The target was an AMP-binding enzyme from Phenylobacterium, and the sequence used may represent only one of its domains. The binding site spanned several strands, the neighboring helices and a few loop residues.

Target sequence: MLRGHHAVAEAAVVGALVEGKAESLWAFVTPDPDIMASDVLAADLKGYMRREIGEHGVPAVVIFGPLPKTHSGEVVRPVLHRIAQTGEPGDVSGLADPAVGPALAKLRADALAG

Starting minibinder, 66 residues: SEEERELDDRRFAKYYAQRKAVIDAVRRLVEEAPGGPEARFLRILLRALEEGLQDAVRRYEARRAQ

Computed backbone of the complex, before any changes:
Amino acid sequence: MLRGHHAVAEAAVVGALVEGKAESLWAFVTPDPDIMASDVLAADLKGYMRREIGEHGVPAVVIFGPLPKTHSGEVVRPVLHRIAQTGEPGDVSGLADPAVGPALAKLRADALAG
Amino acid sequence: SEEERELDDRRFAKYYAQRKAVIDAVRRLVEEAPGGPEARFLRILLRALEEGLQDAVRRYEARRAQ
Repeated sequence: MLRGHHAVAEAAVVGALVEGKAESLWAFVTPDPDIMASDVLAADLKGYMRREIGEHGVPAVVIFGPLPKTHSGEVVRPVLHRIAQTGEPGDVSGLADPAVGPALAKLRADALAG
Repeated sequence: SEEERELDDRRFAKYYAQRKAVIDAVRRLVEEAPGGPEARFLRILLRALEEGLQDAVRRYEARRAQ
């Protein structure tokens, strides 16, 4: 069983409404460099969280990818919230790498299509 | 409308309570595993959850202020 701590380099969590449902938890996760993102890793992380902190702490959606950051390294949470809520990153001009916004939007679309 | 605001207030109160309980649970796990690789993951998770809830509060307050 994967231990979640060695598989995750950083993470951010937002709450978002999907299709009129109650607000749910979305996790955006950057794996450690040696770890490949996969549905197996997502399931392992969810299983760990369910076991340790209960069902309400389990993200409904886990997206593996880079986090949107300012030039100073701060996570730009509005971009994450917009992607979770609407599928689009919105204004990315404050990001050190604006391409992270569209990349996460695509990853979200791919994750929800399956 | 006033009805939509009241529903949003009730939904947010429930959401806040649930998220706070999760944060408290994770904080206790950090205290029980003070070192090593488990503690690193739990601290990353704890910070992510705390920042997420703070953001949710700010967004709720912004909706209420208009």

The binder's first helix lay against target Glu23, Leu25 and the helical stretch from Glu52 to Gly57. Its second helix ran from target His5 and Tyr48, along the strand containing Glu10 to Val13, to Arg77 and His81. All structures and effects on binding were computed, and experiments would be needed to confirm them. Each round tested an edit on the template, meaning the best design up to that point.

## Round 1: position 48

Changing alanine 48 to methionine gave a design that was inferior by the score. In the binder's second helix, Ala48 had rested against target Ala11, Ala12 and Val13, whereas the variant could not be placed with confidence. A methyl group lying so close to a strand probably left little room for a longer side chain. The starting design remained the template.

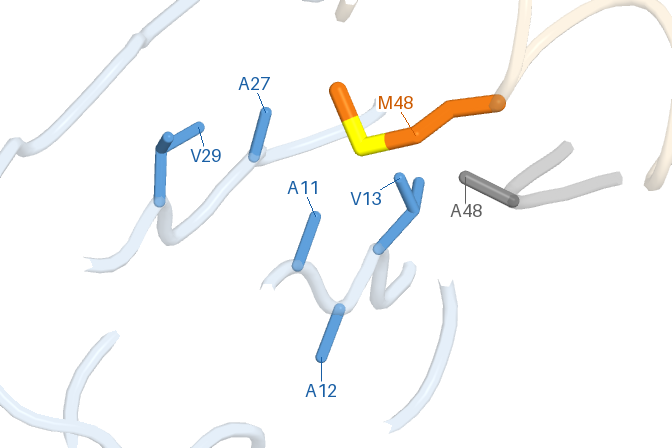
Alanine 48 to methionine near target Ala11, Ala12 and Val13, with the old side chain gray, the new one orange and target residues blue. Dashes in these pictures mark polar contacts in a single prediction; only those that persist from model to model count as bonds in the text.

## Round 2: position 18

Computed binding went down when glutamine 18 was changed to tryptophan. From the first helix, the glutamine had only grazed target His56. The bulky indole may have fitted this edge poorly, but the variant's pose was too uncertain to show a cause. The edit was dropped.

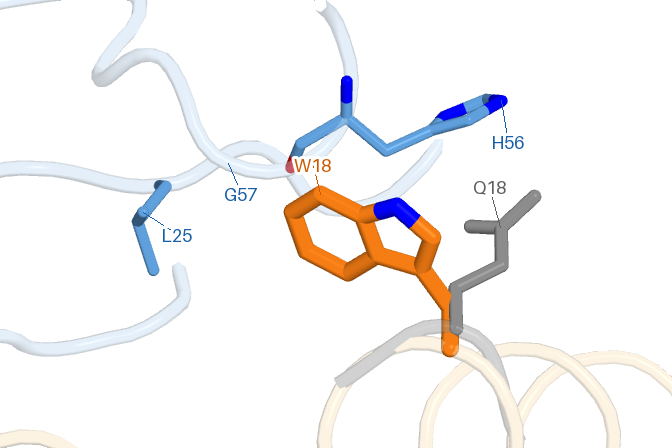
Glutamine 18 to tryptophan, overlaid on the earlier design's pose, with target Leu25, His56 and Gly57.

## Round 3: position 41

The edit of phenylalanine 41 to valine was expected to hurt and was not kept. Early in the second helix, the ring had packed against target Gly4, His5, Val8, Leu45 and Tyr48. No reliable pose emerged with valine, which was probably too short to span this largely hydrophobic patch.

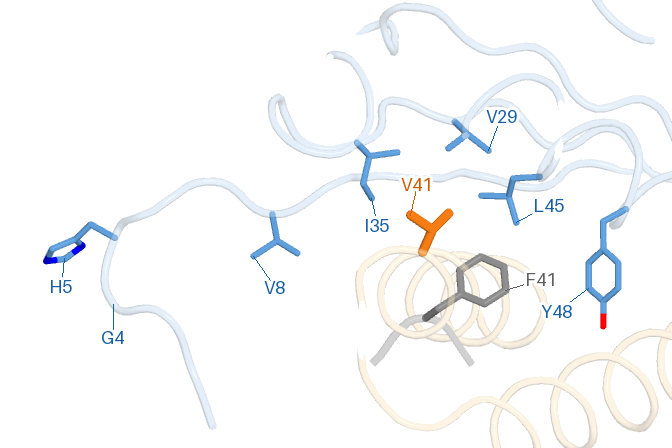
Phenylalanine 41 to valine among target Gly4, His5, Val8, Leu45 and Tyr48.

## Round 4: position 40

Changing arginine 40 to leucine lowered computed binding. Near the start of the second helix, the arginine had hydrogen-bonded to the backbone of target His5 and Val8 and formed a salt bridge with Asp32. A leucine side chain can do neither, which may explain why the variant's placement was uncertain. Arginine was retained.

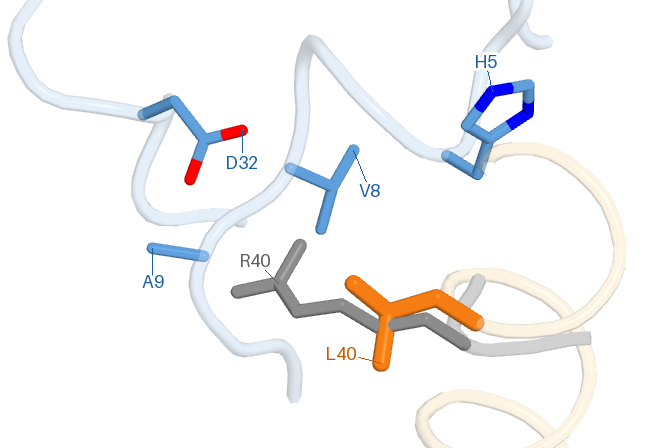
Arginine 40 to leucine, overlaid on the earlier design's pose, with target His5, Val8 and Asp32.

## Round 5: position 22

With valine 22 changed to proline, the design was far superior by the score. Valine had packed against target His56 and Gly57, and proline kept these contacts while adding Ile53. Elsewhere, binder Glu38 gained target Tyr48, while binder Pro37 and Phe41 lost target His5 and Gly4, respectively.

Proline usually disrupts a helix because it lacks a backbone amide hydrogen. Here its compact ring, perhaps with a small bend in the first helix, may have allowed a closer fit. This variant became the template.

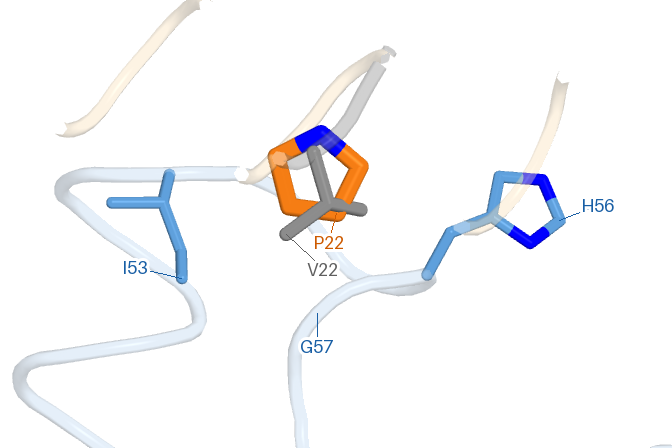
Valine 22 to proline against target Ile53, His56 and Gly57.

## Round 6: position 41

Changing phenylalanine 41 to isoleucine sent computed binding sharply down, so the Pro22 template stood. Isoleucine still touched target His5 and Val8 but no longer reached Leu45 or Tyr48. Binder Arg19 also lost its hydrogen bond to the backbone of target His56. Together with the valine result, this suggested that the patch needed the ring's reach as well as its hydrophobicity.

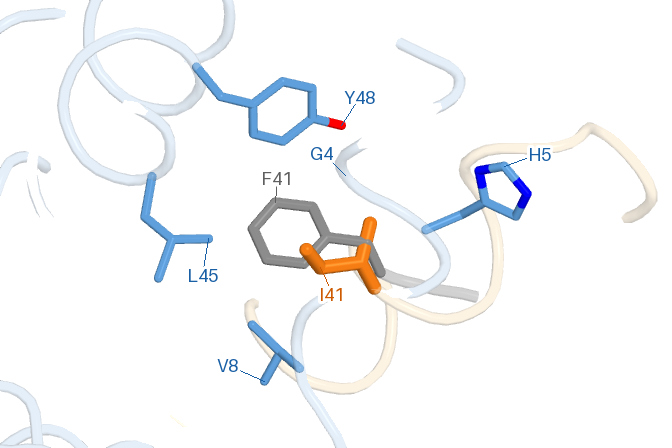
Phenylalanine 41 to isoleucine with target His5, Val8, Leu45 and Tyr48.

## Round 7: position 40

The edit of arginine 40 to glutamate was expected to hurt greatly. The hydrogen bond to the target's Val8 backbone and the salt bridge with Asp32 disappeared, and glutamate made no lasting contact, plausibly because Asp32 repelled it. Among other changes, binder Phe41 lost target Leu45, and binder Arg58 came close to the like-charged target Arg77. The edit was discarded.

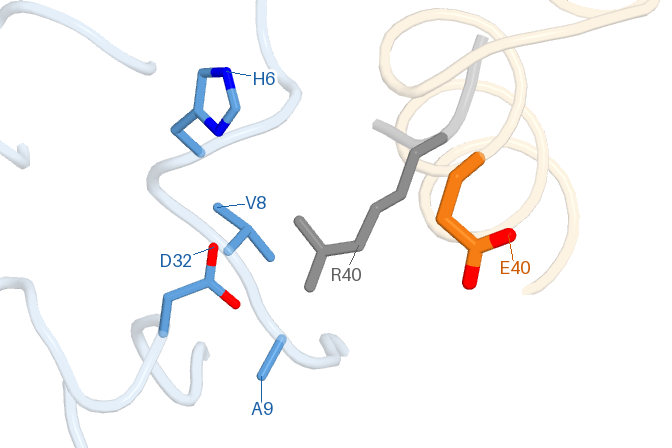
Arginine 40 to glutamate near target Val8 and Asp32.

## Round 8: position 40

Changing arginine 40 to serine produced a far inferior design by the score, and it was set aside. The variant had no dependable pose. Serine is polar but short and uncharged, so it was unlikely to replace arginine's links to target Val8 and Asp32. Polarity alone appeared insufficient.

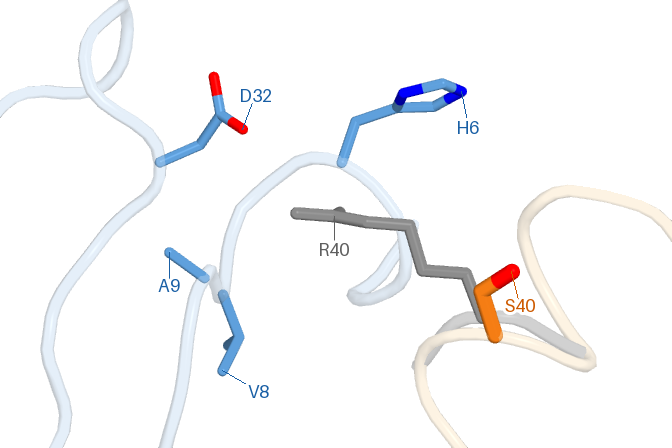
Arginine 40 to serine near target Val8 and Asp32.

## Round 9: position 49

When leucine 49 was changed to glutamine, computed binding went down. This second-helix residue exchanged packing on target Val13 for a hydrogen bond to the backbone of Gly57. Binder Glu38 gained target His5, but binder Arg19 lost its bond to target His56, and binder Asp55 stopped packing on target Arg77. The new bond apparently did not repay the cost of putting an amide in nonpolar surroundings, and leucine stayed.

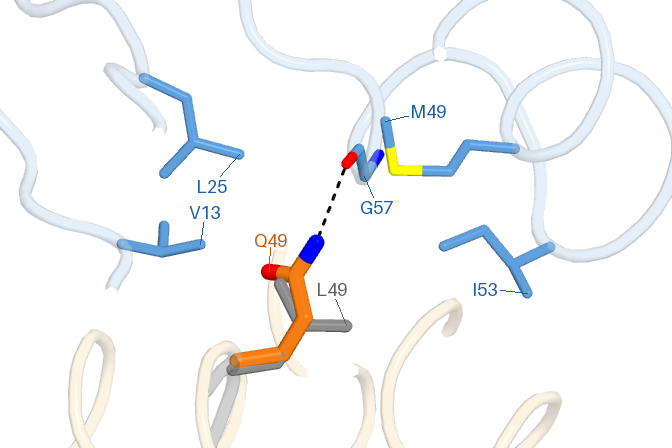
Leucine 49 to glutamine with target Val13, Leu25, Met49, Ile53 and Gly57.

## Round 10: position 51

Changing glutamate 51 to aspartate left computed binding about level, and the template was unchanged. From the second helix, either acid only brushed target Arg77, so shortening the side chain probably sacrificed little. Binder Phe41 and Ile44 picked up target His6 and Ala9, respectively, while binder Arg19 lost its bond to target His56.

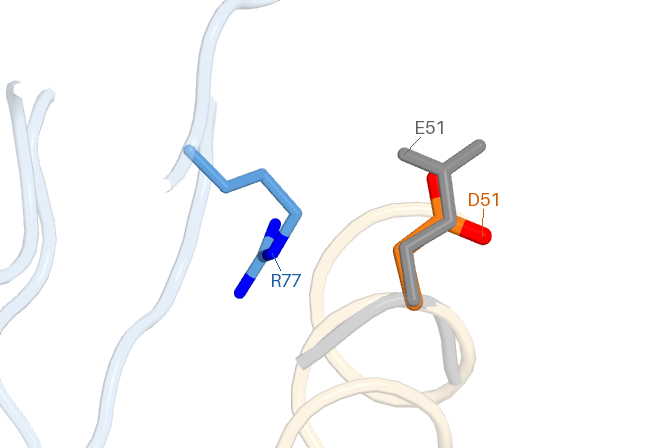
Glutamate 51 to aspartate beside target Arg77.

## Round 11: position 48

The edit of alanine 48 to arginine was expected to hurt badly and was not adopted. Alanine had sat against target Ala11 and Ala12, while the arginine variant's position on the target was unresolved. As with methionine, crowding was the likely cause, possibly compounded by the nearby positive charge of target Arg77.

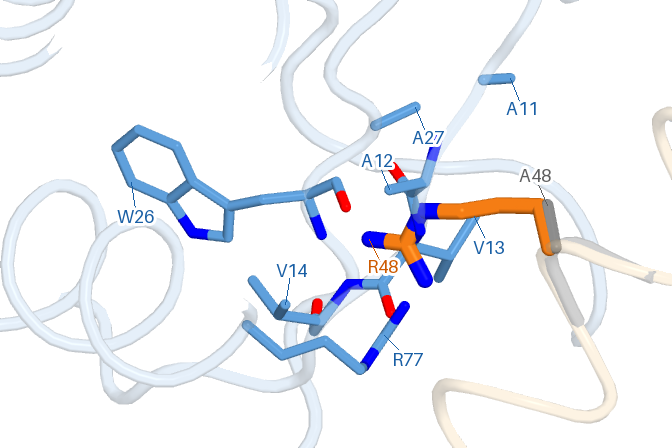
Alanine 48 to arginine, overlaid on the earlier design's pose, with target Ala11, Ala12, Val13 and Arg77.

## Round 12: position 49

Computed binding went down steeply after leucine 49 was changed to valine. Leucine had packed on target Val13, whereas valine made only glancing contact with Val13, Leu25, Met49, Ile53 and Gly57. The binder shifted, bringing its Leu42 onto target Glu52 and Ile53 but taking its Pro22 away from target Ile53 and Gly57. Given the glutamine result, this position seemed to need both length and nonpolar character. Leucine was kept.

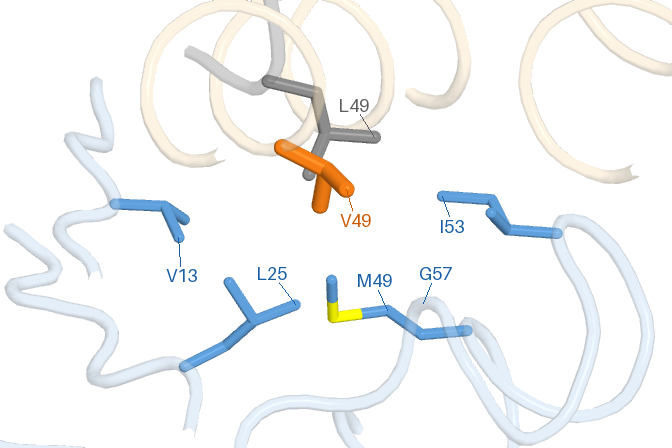
Leucine 49 to valine among target Val13, Leu25, Met49, Ile53 and Gly57.

## Round 13: position 52

Changing glycine 52 to asparagine made the design superior by the score. In the second helix, glycine had scarcely reached target Val13 and Arg77. Asparagine packed against Val13 and Val14 and hydrogen-bonded to the backbone of Gly15, apparently filling a gap while giving the strand a polar partner.

Nearby contacts rearranged: binder Ile44 gained target Ala11, and binder Ala48 traded target Ala11 for Val13. Binder Asp55 and Arg59 lost their packing on target Arg77 and His81, respectively. The template now carried both Pro22 and Asn52.

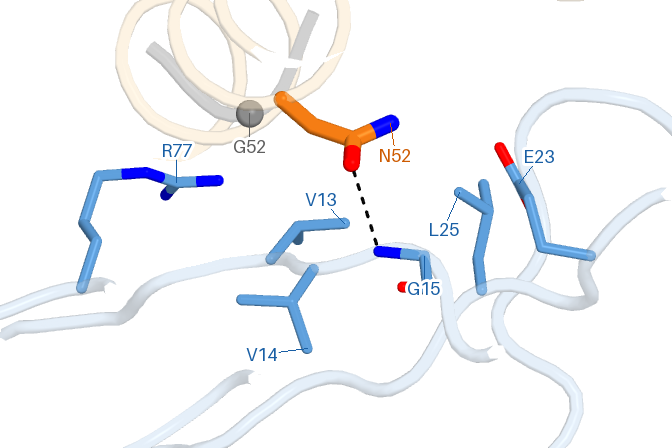
Glycine 52 to asparagine beside target Val13, Val14 and Gly15.

## Round 14: position 51

The edit of glutamate 51 to glutamine was expected to hurt. In the new template, Glu51 both packed on target Arg77 and formed a salt bridge with it. Glutamine preserved the packing but not the bridge, and binder Glu38 lost target Tyr48. Since the charge-preserving aspartate had been tolerated in the previous template, negative charge seemed to be the useful feature. Glutamate remained.

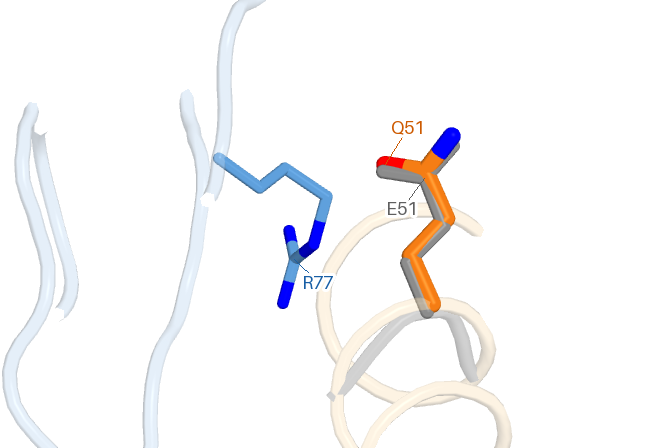
Glutamate 51 to glutamine beside target Arg77.

## Round 15: position 40

With arginine 40 changed to isoleucine, the design was far inferior by the score and was dropped. Isoleucine kept neither the bond to the target's Val8 backbone nor the bridge to Asp32, and found no stable contact of its own. Binder Glu38 also lost target His5, and binder Glu51 lost its bridge to target Arg77. Every replacement here pointed to a need for a long, positively charged hydrogen-bond donor.

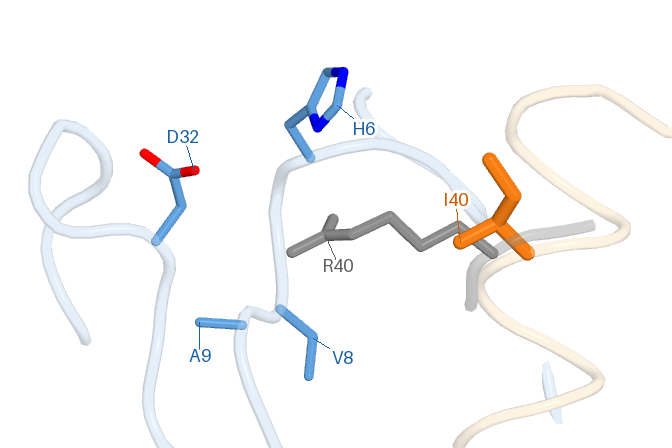
Arginine 40 to isoleucine near target Val8 and Asp32.

## Round 16: position 54

Changing glutamine 54 to arginine made no clear difference to the score. Neither side chain held a contact with the target from this point on the second helix, which probably explained why the added charge was tolerated. The template kept glutamine.

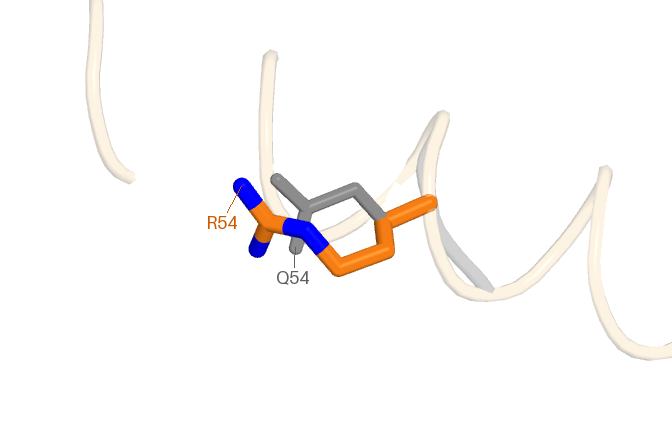
Glutamine 54 to arginine, with no target residue close enough to be drawn.

## Round 17: position 55

The edit of aspartate 55 to asparagine drove computed binding far down. Aspartate, late in the second helix, had formed a salt bridge with target Arg77, whereas asparagine merely skimmed target Glu23 in a shifted pose. Despite some new contacts, binder Tyr15 lost its hydrogen bond and packing with target Glu23, and binder Arg19 left target Leu25. The side chains are similar in size, so the charge probably helped hold the whole binder in position. Aspartate was retained.

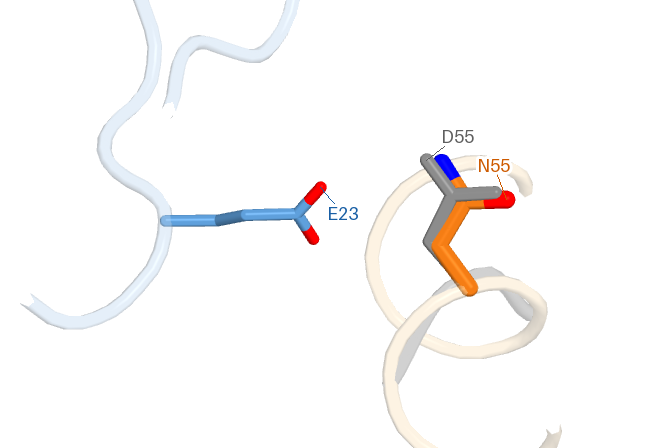
Aspartate 55 to asparagine near target Glu23, with the old binder overlaid on the new pose.

## Round 18: position 44

Changing isoleucine 44 to leucine was expected to hurt considerably, and the edit was not kept. From the second helix, isoleucine had packed on target Val8, Glu10 and Ala11, but leucine retained only Val8. Binder Asp55 and Arg59 regained packing on target Arg77 and His81, while binder Pro22 lost target Ile53 and binder Glu51 lost its salt bridge. Because the residues are isomers, branching near the backbone was the likely reason isoleucine suited the strand.

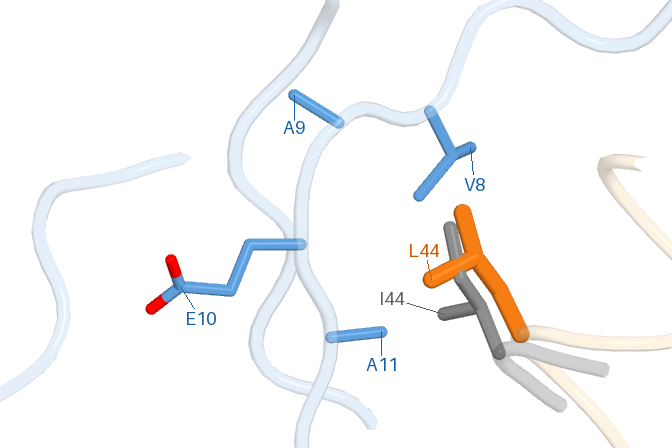
Isoleucine 44 to leucine along target Val8, Ala9, Glu10 and Ala11.

## The resulting design

The best design carried valine 22 to proline and glycine 52 to asparagine. It was far superior to the starting design by the score, and its interface was predicted with confidence.

Final sequence: SEEERELDDRRFAKYYAQRKAPIDAVRRLVEEAPGGPEARFLRILLRALEENLQDAVRRYEARRAQ

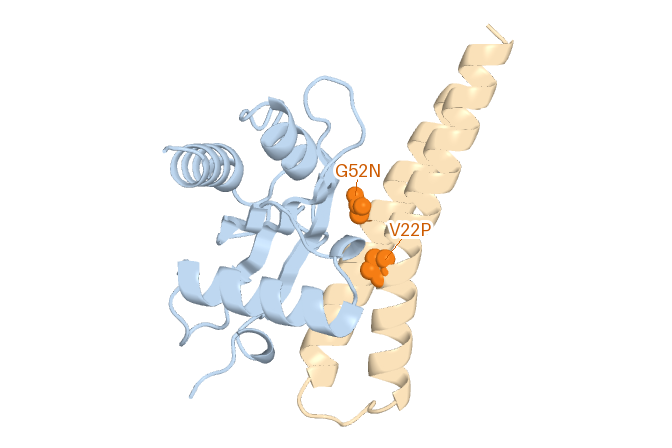
The final complex, with the target pale blue, the binder pale orange and the side chains that differ from the start as orange spheres.

## What the predictions favored

The predictions favored a closely fitted nonpolar center with charged anchors on either side. At one end, binder Arg40 engaged target Asp32 and the Val8 backbone. At the other, binder Glu51 and Asp55 paired with target Arg77.

Between these anchors, the preferred binder residues were an aromatic Phe41 reaching target Leu45 and Tyr48, a beta-branched Ile44 and small Ala48 along the strand, and Leu49 against target Val13. Binder Asn52 added packing and a hydrogen bond to the target's Gly15 backbone. On the first helix, compact Pro22 suited target Ile53, His56 and Gly57. Binder Tyr15 and Arg19 bonded to target Glu23, although neither was varied.

The predictions disfavored removing the charge at binder positions 40, 51 or 55, placing long side chains at 48 or tryptophan at 18, and using smaller residues at 41 or a shorter or polar one at 49. Even the conservative change to leucine at 44 was unfavorable. Aspartate at 51 and arginine at 54 were tolerated, with no predicted gain.